Reading an Antibody Interface on the Thioesterase YigI

An isoleucine sits on a loop of our target, a greasy side chain in a stretch of aspartate, glycine and serine. The target is YigI, a medium/long-chain acyl-CoA thioesterase from Pseudomonadota, and the binder is an antibody Fv. Every structure and binding change here is computed, not measured.

Target sequence: MNEALNPPSLAEAVNAKGFTKAAGFRIVTVQPGYAEVALPRRDDLLQFFGHFHGGVITALADQAAGIAVTSQLPKGRIGVTVELKINFMEPARGAELVARAKTLKMSGSIGVATVEIFSKDGISETLCAFCTATMRGLDLPTEFR

Starting design: VH: QVQLQESGPGLVKPSETLSLTCTVSGFSVKDYDLHWVRQAPGKGLEWLGVIGTNGKTAYNTPFTSRLTISVDTSKNQFSLKLSSVTAADTAVYYCARSEETAFDHWGQGTLVTVSS VL: EIVLTQSPDFQSVTPKEKVTITCRASQSVYSNLHWYQQKPDQSPKLLIKHADNLESGIPSRFSGSGSGTDFTLTINSLEAEDAATYYCQQGVSPPYTFGQGTKLEIK

Predicted structure:
């Protein structure tokens, strides 16, 4: 008996509403256990002296981790964040942020993911933050099924 | 003092490979995105490609099969090779570096003529 | 590919007048839009980066504005040495692209 996983279109639908729409997160890739999400630079995303704000980097990491884990949940379920820890390692000066999330482990309704966040300056990337996240699968509200 | 200088043959025969070198001083080629841009006589600027600090390249679509950009960190140089040239490749060729995607320093340019 | 369209292609202007050159992008480039001046037989020179940040050493009569898809370069009191071709360039992603250029002549 095959278990149907969430389609990539669920991630697009969720990303297109609310905070993630307002923030301008762009889904680059969704595959089983993997997500890549990008965020182009804007002045309202920057801290006082012109680097991406740590809160923005954290929000992007959270979204990417959620998409990665959700892609490995059965259709009709979504990952919600239980815990997230992030380390900021380099200034985020580039024209774009890219978060690359990988699911490390699914155990029942619990998923653990890592996220590497890069600051892109042109074609060059710098790893600026690393995140670990624990997600819990919950049923989607009926209006989204 | 940041400087870039193009060098190479000014005349190339059709179907051959155009080869240029950019020698830089005042910075290391390993620390910046490095670009080639050209300008045909009387025409606008055309971006050709870039090599990033990680060695990855991106080329403008018409050039993906003919263009190679490479870096030599030991000589503090980067290079352009454009194969199978035609008269349409006659242009002034510039090397440039970028910071925060703006081309802040340019070479003086070198005219390359493709002619029999 | 992000296409940048400048207006006008050519402008002949009296000294001391205000000049406005526009650049329109085919999709949002946010604030990642840069302006260059190129005088005859010279390399391009960066004037303005990130839409409105004047590069060091550039006269204050030059300014830039805009975000998203619509951008403007303004020269507030044209001087004879400003006769040049002006280009916009987007820095969002490869392939990086230039506008077709605006040639500015002095009457």
């Amino acid at each position: 008996m095959n278990e149907a996983l969430n389609p990539p279109s669920l991630a697009e639908a969720v990303n297109a509403k609310g905070f993630t729409k307002a923030a301008g997160f762009r889904i680059v890739t969704v595959q089983p256990g993997y997500a890549e999400v990008a965020l182009p630079r804007r002045d309202d995303l920057l801290q006082f002296f012109g680097h991406f704000h740590g809160g923005v980097i954290t929000a992007l990491a959270d979204q990417a981790a959620g998409i990665a884990v959700t892609s490995q949940l059965p259709k009709g379920r979504i990952g919600v964040t239980v815990e997230l820890k992030i380390n900021f390692m380099e200034p985020a000066r580039g024209a774009e942020l890219v978060a690359r999330a990988k699911t490390l482990k699914m155990s029942g309704s619990i998923g653990v993911a890592t996220v590497e966040i890069f600051s892109k300056d042109g074609i060059s990337e710098t790893l600026c933050a690393f995140c670990t996240a624990t997600m819990r699968g919950l049923d989607l509200p009926t209006e989204f099924r | 003092q940041v400087q870039l200088q193009e060098s190479g043959p000014g005349l190339v025969k059709p179907s051959e490979t155009l080869s240029l070198t950019c020698t830089v001083s005042g910075f290391s080629v390993k620390d910046y995105d490095l670009h080639w841009v050209r300008q045909a006589p009387g025409k606008g600027l055309e971006w050709l490609g870039v090599i990033g600090t990680n060695g990855k390249t991106a080329y403008n679509t018409p050039f993906t099969s003919r263009l190679t950009i490479s870096v030599d960190t030991s000589k503090n140089q980067f290079s352009l090779k454009l194969s199978s040239v035609t008269a349409a490749d006659t242009a002034v060729y510039y090397c440039a570096r970028s910071e925060e995607t703006a081309f802040d320093h340019w070479g003086q340019g070198t005219l390359v003529t493709v002619s029999s | 590919e992000i296409v940048l369209t400048q207006s006008p292609d050519f402008q002949s202007v009296t000294p001391k007048e205000k000049v406005t050159i526009t650049c329109r992008a085919s999709q949002s480039v946010y604030s990642n839009l840069h302006w260059y001046q190129q005088k005859p037989d010279q390399s391009p020179k960066l004037l303005i980066k990130h839409a409105d940040n004047l590069e060091s050493g550039i006269p204050s009569r030059f300014s830039g504005s805009g975000s998203g898809t619509d951008f403007t370069l303004t020269i507030n009191s044209l001087e004879a040495e400003d006769a040049a071709t002006y280009y916009c360039q987007q820095g969002v992603s490869p392939p990086y692209t230039f506008g077709q250029g605006t040639k500015l002549e002095i009457k």

The prefixes H: and L: mark the antibody's heavy and light chains, and unprefixed residues belong to the target. Numbering runs sequentially along each chain.

At the start, H:Val50 and H:Lys56 rest against that isoleucine, Ile123, while H:Asp33, H:Thr53, H:Glu100 and H:Thr101 hydrogen-bond along its loop, from Asp121 to Ser124. L:Tyr30 lies against Pro40. Each round builds on the best design so far and is compared with it.

Problem: Does H:V50N, in CDR-H2, make the antibody stick better?

Solution: No, predicted binding is worse. Valine sits against Ile123, and polar asparagine is plausibly a poorer partner for that hydrocarbon. The variant cannot be placed reliably, so its contacts are unknown. We keep valine.

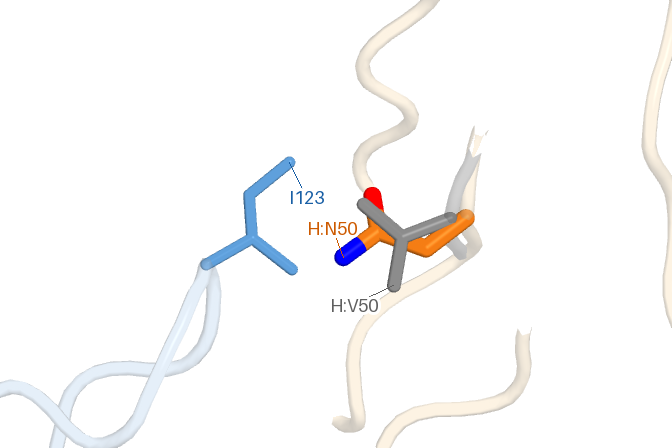
H:V50N beside Ile123, with the variant laid onto the earlier pose; close-ups show the old side chain gray, the new one orange and target residues blue. The close-ups each come from a single predicted structure, whose polar contacts are dashed; only those that persist from model to model count as bonds in the text.

Problem: What should we expect from H:E100Q, in CDR-H3?

Solution: Likely much improved binding, and we carry it forward. Both residues bond to Asp121 through their backbone, but glutamine also lies against Arg41 and Gly94 and hydrogen-bonds to the Arg93 backbone. Elsewhere, L:Tyr30 gains a bond to Arg26. The amide probably helps by offering a hydrogen-bond donor and removing a negative charge near Asp121.

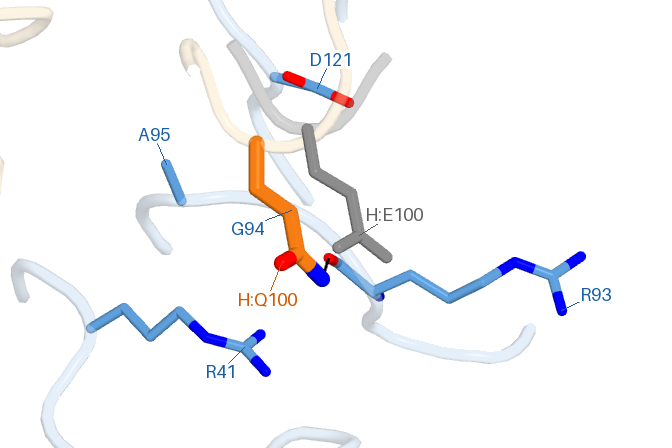
H:E100Q among Arg41, Arg93, Gly94, Ala95 and Asp121.

Problem: Weaker or stronger with H:K56F in CDR-H2 and H:E99H in CDR-H3 together?

Solution: Neither, by prediction. Lysine's contact with Ile123 dwindles to a graze with phenylalanine, and position 99 only skims Asp121 either way. We adopt neither substitution.

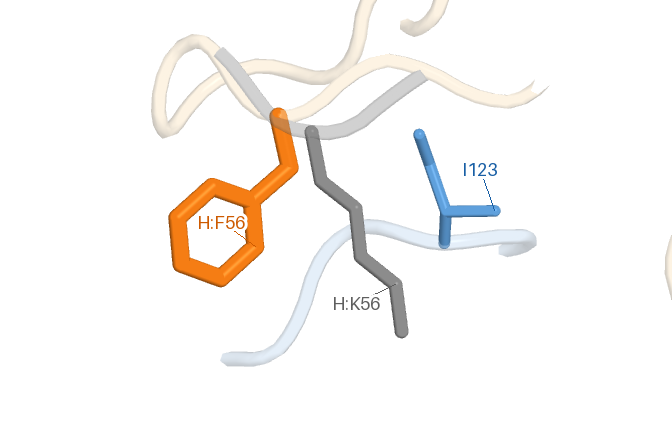
H:K56F beside Ile123.

Problem: Do H:D33E in CDR-H1 and L:S31E in CDR-L1 together tighten binding?

Solution: Yes, predicted binding improves, and both stay. H:Glu33 keeps aspartate's hydrogen bonds to Ser124 and the Ile123 backbone, adds one to the Ser124 backbone, and settles along Gly122 to Ser124, although H:Thr53 loses its packing on Ser124. L:Glu31 leans on Arg42, whereas serine hardly reaches Arg41. Extra reach may help at both positions, but we cannot divide the credit.

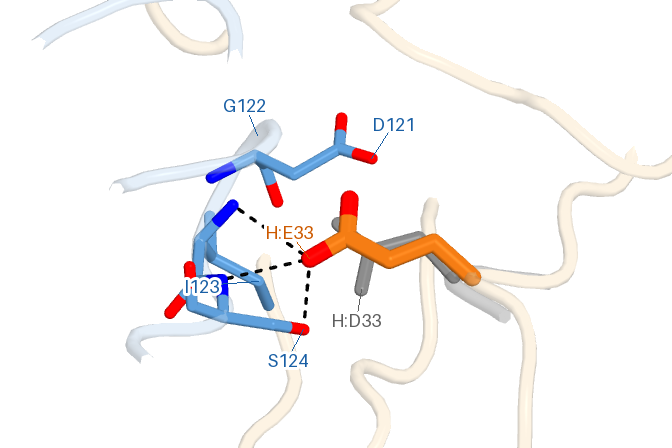
H:D33E along Asp121, Gly122, Ile123 and Ser124.

Problem: What is the expected outcome of L:P94Y, in CDR-L3?

Solution: Likely severely impaired binding, so proline stays. Proline touches Ile123; tyrosine does too, adding Gly122 and a bond to the Ile123 backbone. H:Asn54 and H:Lys56 also gain contact with Ile123, but H:Glu33 and H:Val50 stop packing against it. The bulky ring may disturb a better arrangement than it creates.

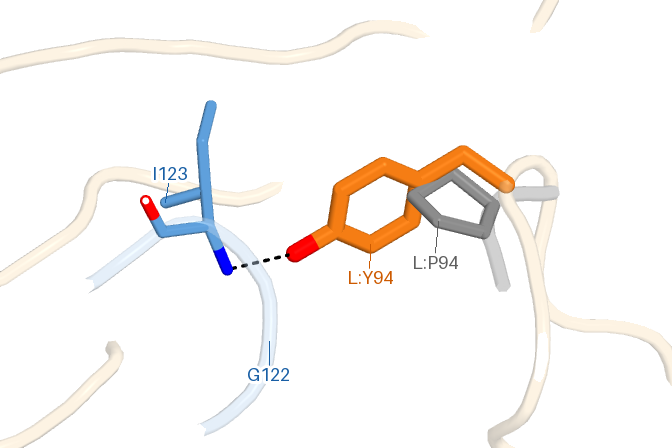
L:P94Y beside Gly122 and Ile123.

Problem: Weaker or stronger with H:Q100Y?

Solution: Weaker, in the prediction, so glutamine remains. Tyrosine preserves glutamine's contacts and adds packing against Asp121, but L:Tyr30 comes off Pro40, L:Glu31 off Arg42 and L:His50 off Arg41. Fitting the larger ring seems to cost the light chain its seating.

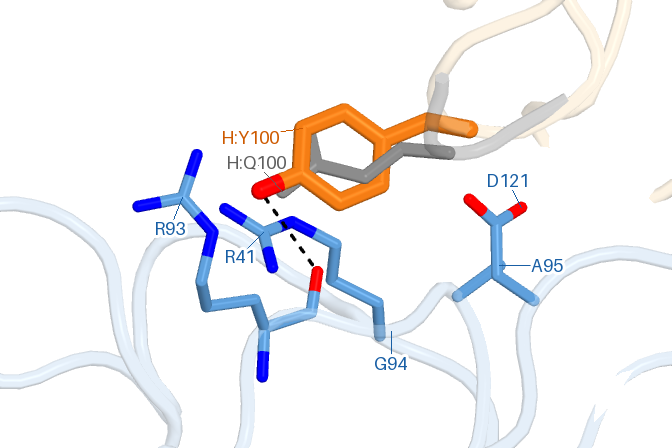
H:Q100Y among Arg41, Arg93, Gly94, Ala95 and Asp121.

Problem: Does L:N53E, in CDR-L2, improve the hold?

Solution: No, predicted binding stays roughly where it was. Asparagine only brushes Asp43. Glutamate forms a salt bridge with Arg41 but brings its negative charge close to Asp43, and the two effects may cancel. We keep asparagine.

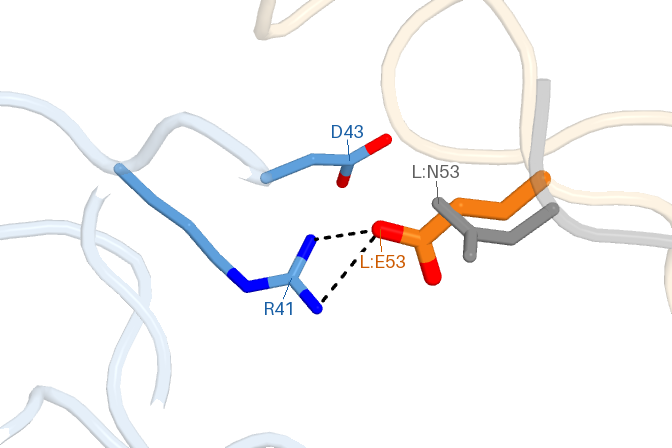
L:N53E with Arg41 and Asp43.

Problem: What do you expect from L:D52Y, next door?

Solution: Likely improved binding, and it joins the best design so far. Aspartate puts a negative charge near Asp43, on a target helix. Tyrosine instead lies against that residue and hydrogen-bonds to its backbone, apparently replacing repulsion with a useful contact.

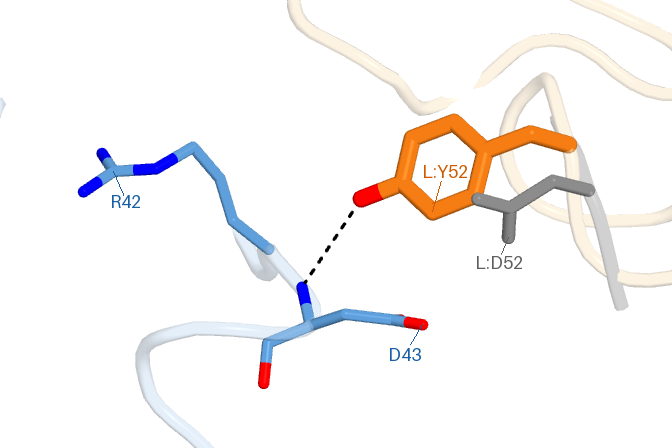
L:D52Y with Arg42 and Asp43.

Problem: Weaker or stronger with L:Y30R, in CDR-L1?

Solution: Far weaker, as modelled, so tyrosine stays. Tyrosine bonds to Arg26 and rests on Pro40, both on strands, while arginine finds no lasting partner, perhaps repelled by Arg26. L:Glu31 and L:Tyr52 also lose their packing, and H:Gln100 trades Gly94 for Ala95.

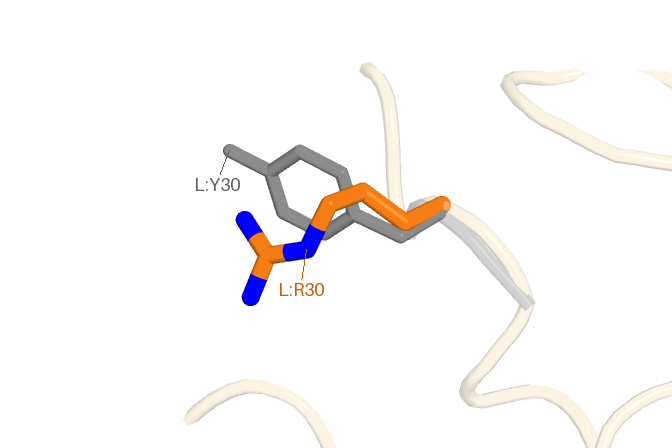
L:Y30R, with the old binder laid onto the new pose and no target residue near enough to draw.

Problem: Does L:Y96N, in CDR-L3, help the antibody stick?

Solution: No, computed binding hardly moves. Tyrosine just grazes Gly122 and Ile123, and asparagine makes no consistent contact, so there seems little to lose. We leave tyrosine in place.

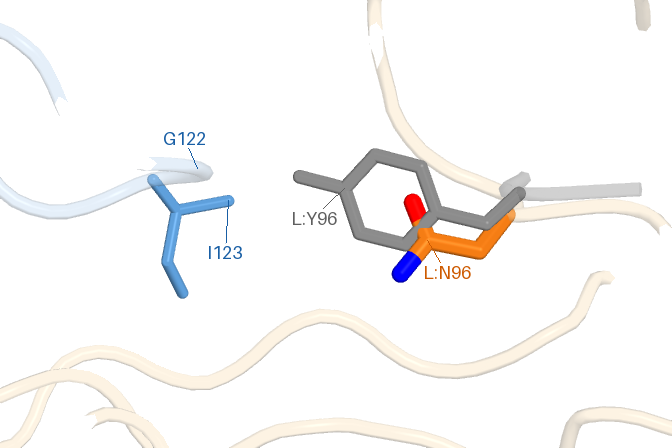
L:Y96N near Gly122 and Ile123.

Problem: What outcome should H:E99Q give?

Solution: Likely comparable binding, so we pass it over. Glutamate and glutamine both scarcely reach Asp121. The same exchange helps greatly at position 100, but here the amide finds no new partner.

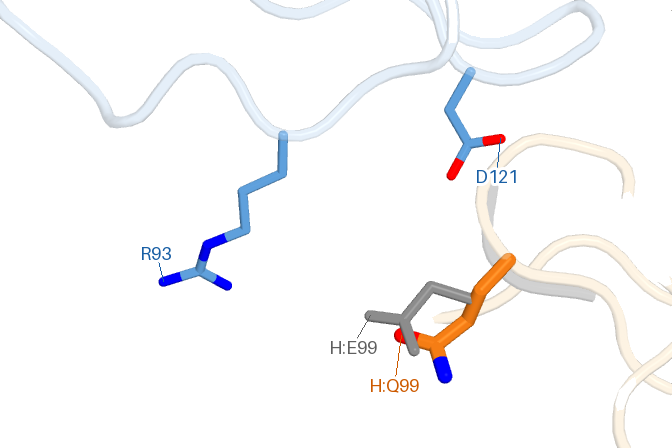
H:E99Q near Arg93 and Asp121.

Problem: Weaker or stronger with H:Q100L?

Solution: Weaker, by prediction, and glutamine stays. Leucine keeps the backbone bond to Asp121 and touches Gly94 and Ala95, but gives up Arg41 and the bond to Arg93, which its hydrocarbon side chain cannot make. L:Asn53 also loses a bond it has by now formed with Asp43. Together with the tyrosine result, this suggests the position needs a slim hydrogen-bond donor.

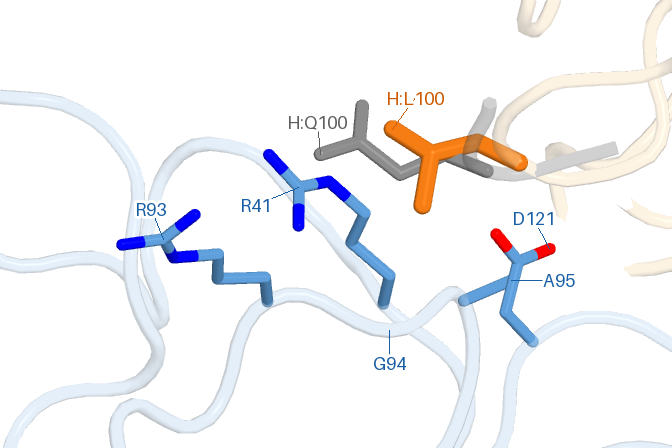
H:Q100L among Arg41, Arg93, Gly94, Ala95 and Asp121.

Problem: Does L:Y30D make for tighter binding?

Solution: No, predicted binding worsens, and we retain tyrosine. Aspartate replaces the hydrogen bond to Arg26 with a salt bridge and still meets Pro40, so the contacts alone do not explain the loss. Perhaps the broad ring fits this surface better.

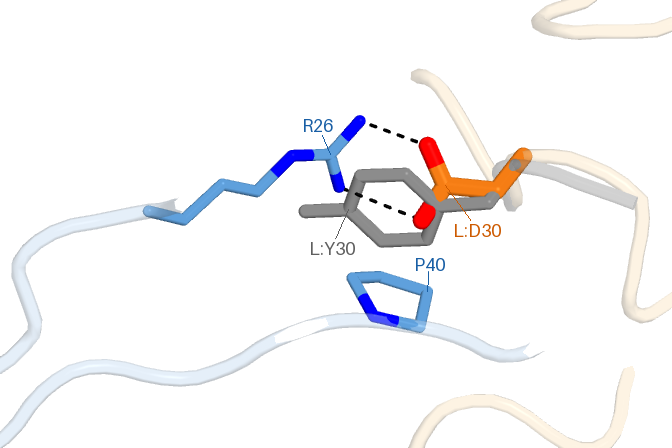
L:Y30D with Arg26 and Pro40.

Problem: What should follow from H:E33I?

Solution: Likely greatly impaired binding, so glutamate remains. Isoleucine presses against Asp121 and Ser124 but makes none of glutamate's hydrogen bonds, and H:Gln100 slips off Gly94. Aspartate and glutamate both accept bonds from this loop, which is probably the position's main job.

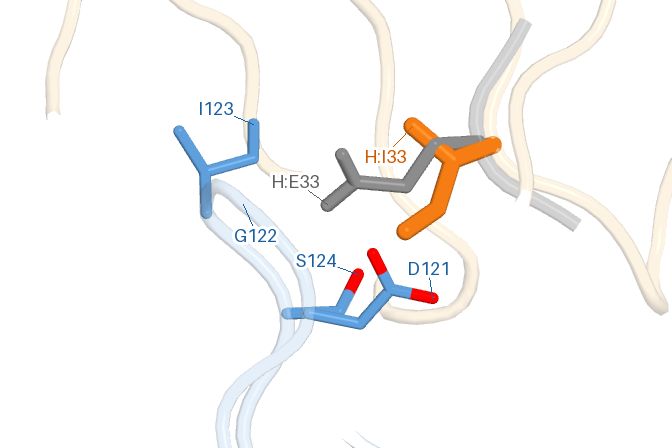
H:E33I along Asp121, Gly122, Ile123 and Ser124.

Problem: Weaker or stronger with L:E31L?

Solution: Much weaker, as computed, and we keep glutamate. Its contact with Arg42 becomes marginal with leucine, and H:Glu33 loses its packing on Ile123. A long acidic side chain plausibly suits this arginine-rich loop, although no salt bridge appears.

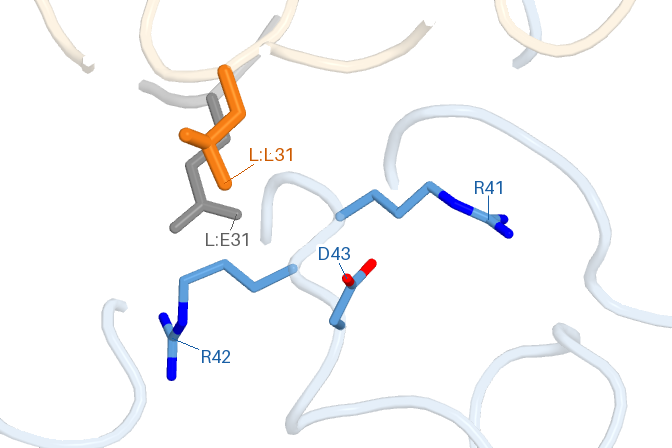
L:E31L near Arg41, Arg42 and Asp43.

Problem: Does H:T57I, in CDR-H2, strengthen the grip?

Solution: No, predicted binding is about the same. Both side chains sit at the fringe of Ile123, presumably too far out for added hydrophobicity to matter. Threonine stays.

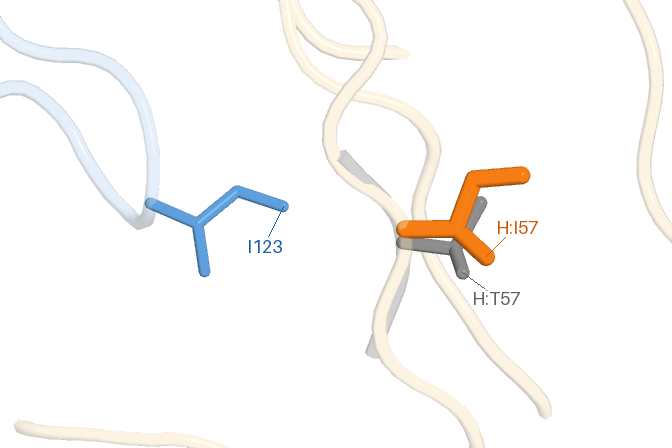
H:T57I near Ile123.

Problem: What do you expect of H:N54L, in the same loop?

Solution: Likely comparable binding, and we keep asparagine. It has only glancing contact with Ile123 and Ser124, and leucine has no stable contact, so little appears to be at stake.

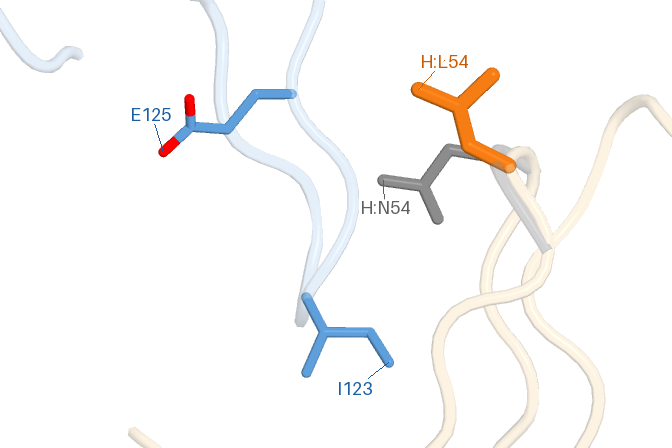
H:N54L near Ile123 and Glu125.

The best design overall carries H:D33E, H:E100Q, L:S31E and L:D52Y. It is predicted to bind far better than the start, and its interface is modelled with confidence.

Final design: VH: QVQLQESGPGLVKPSETLSLTCTVSGFSVKDYELHWVRQAPGKGLEWLGVIGTNGKTAYNTPFTSRLTISVDTSKNQFSLKLSSVTAADTAVYYCARSEQTAFDHWGQGTLVTVSS VL: EIVLTQSPDFQSVTPKEKVTITCRASQSVYENLHWYQQKPDQSPKLLIKHAYNLESGIPSRFSGSGSGTDFTLTINSLEAEDAATYYCQQGVSPPYTFGQGTKLEIK

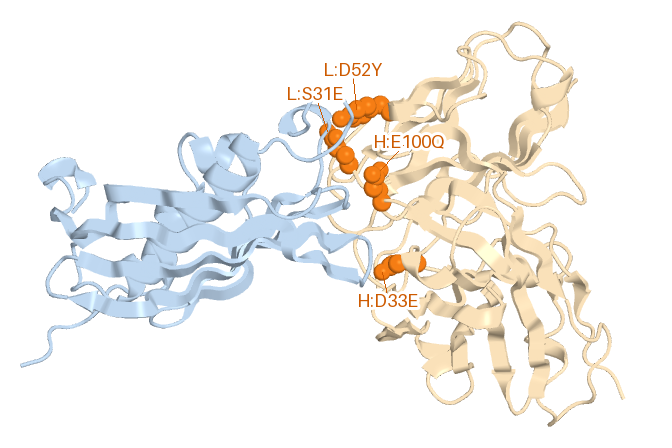
The whole final complex, with the target pale blue, the binder pale orange and side chains that differ from the start as orange spheres.

So what does this target want? Along the loop from Asp121 to Ser124, the predictions favor a hydrogen-bond acceptor with reach, H:Glu33, supported by bonds from H:Thr53 and the CDR-H3 backbone. Around Ile123 itself they favor compact nonpolar neighbors, H:Val50 and L:Pro94, with H:Ala58 alongside. Beside Arg41, Arg93 and Gly94, they favor a slender neutral donor, H:Gln100.

On the light-chain side, they favor rings that both pack and hydrogen-bond, L:Tyr30 at Arg26 and Pro40 and L:Tyr52 at Asp43, with acidic L:Glu31 against Arg42. They count against swapping the central polar side chains for hydrocarbons, putting bulky rings in place of L:Pro94 or H:Gln100, replacing L:Tyr30 with either charge, and leaving an uncompensated acid near Asp43. Substitutions at the fringe change little, and a new contact is best judged together with whatever its neighbors lose.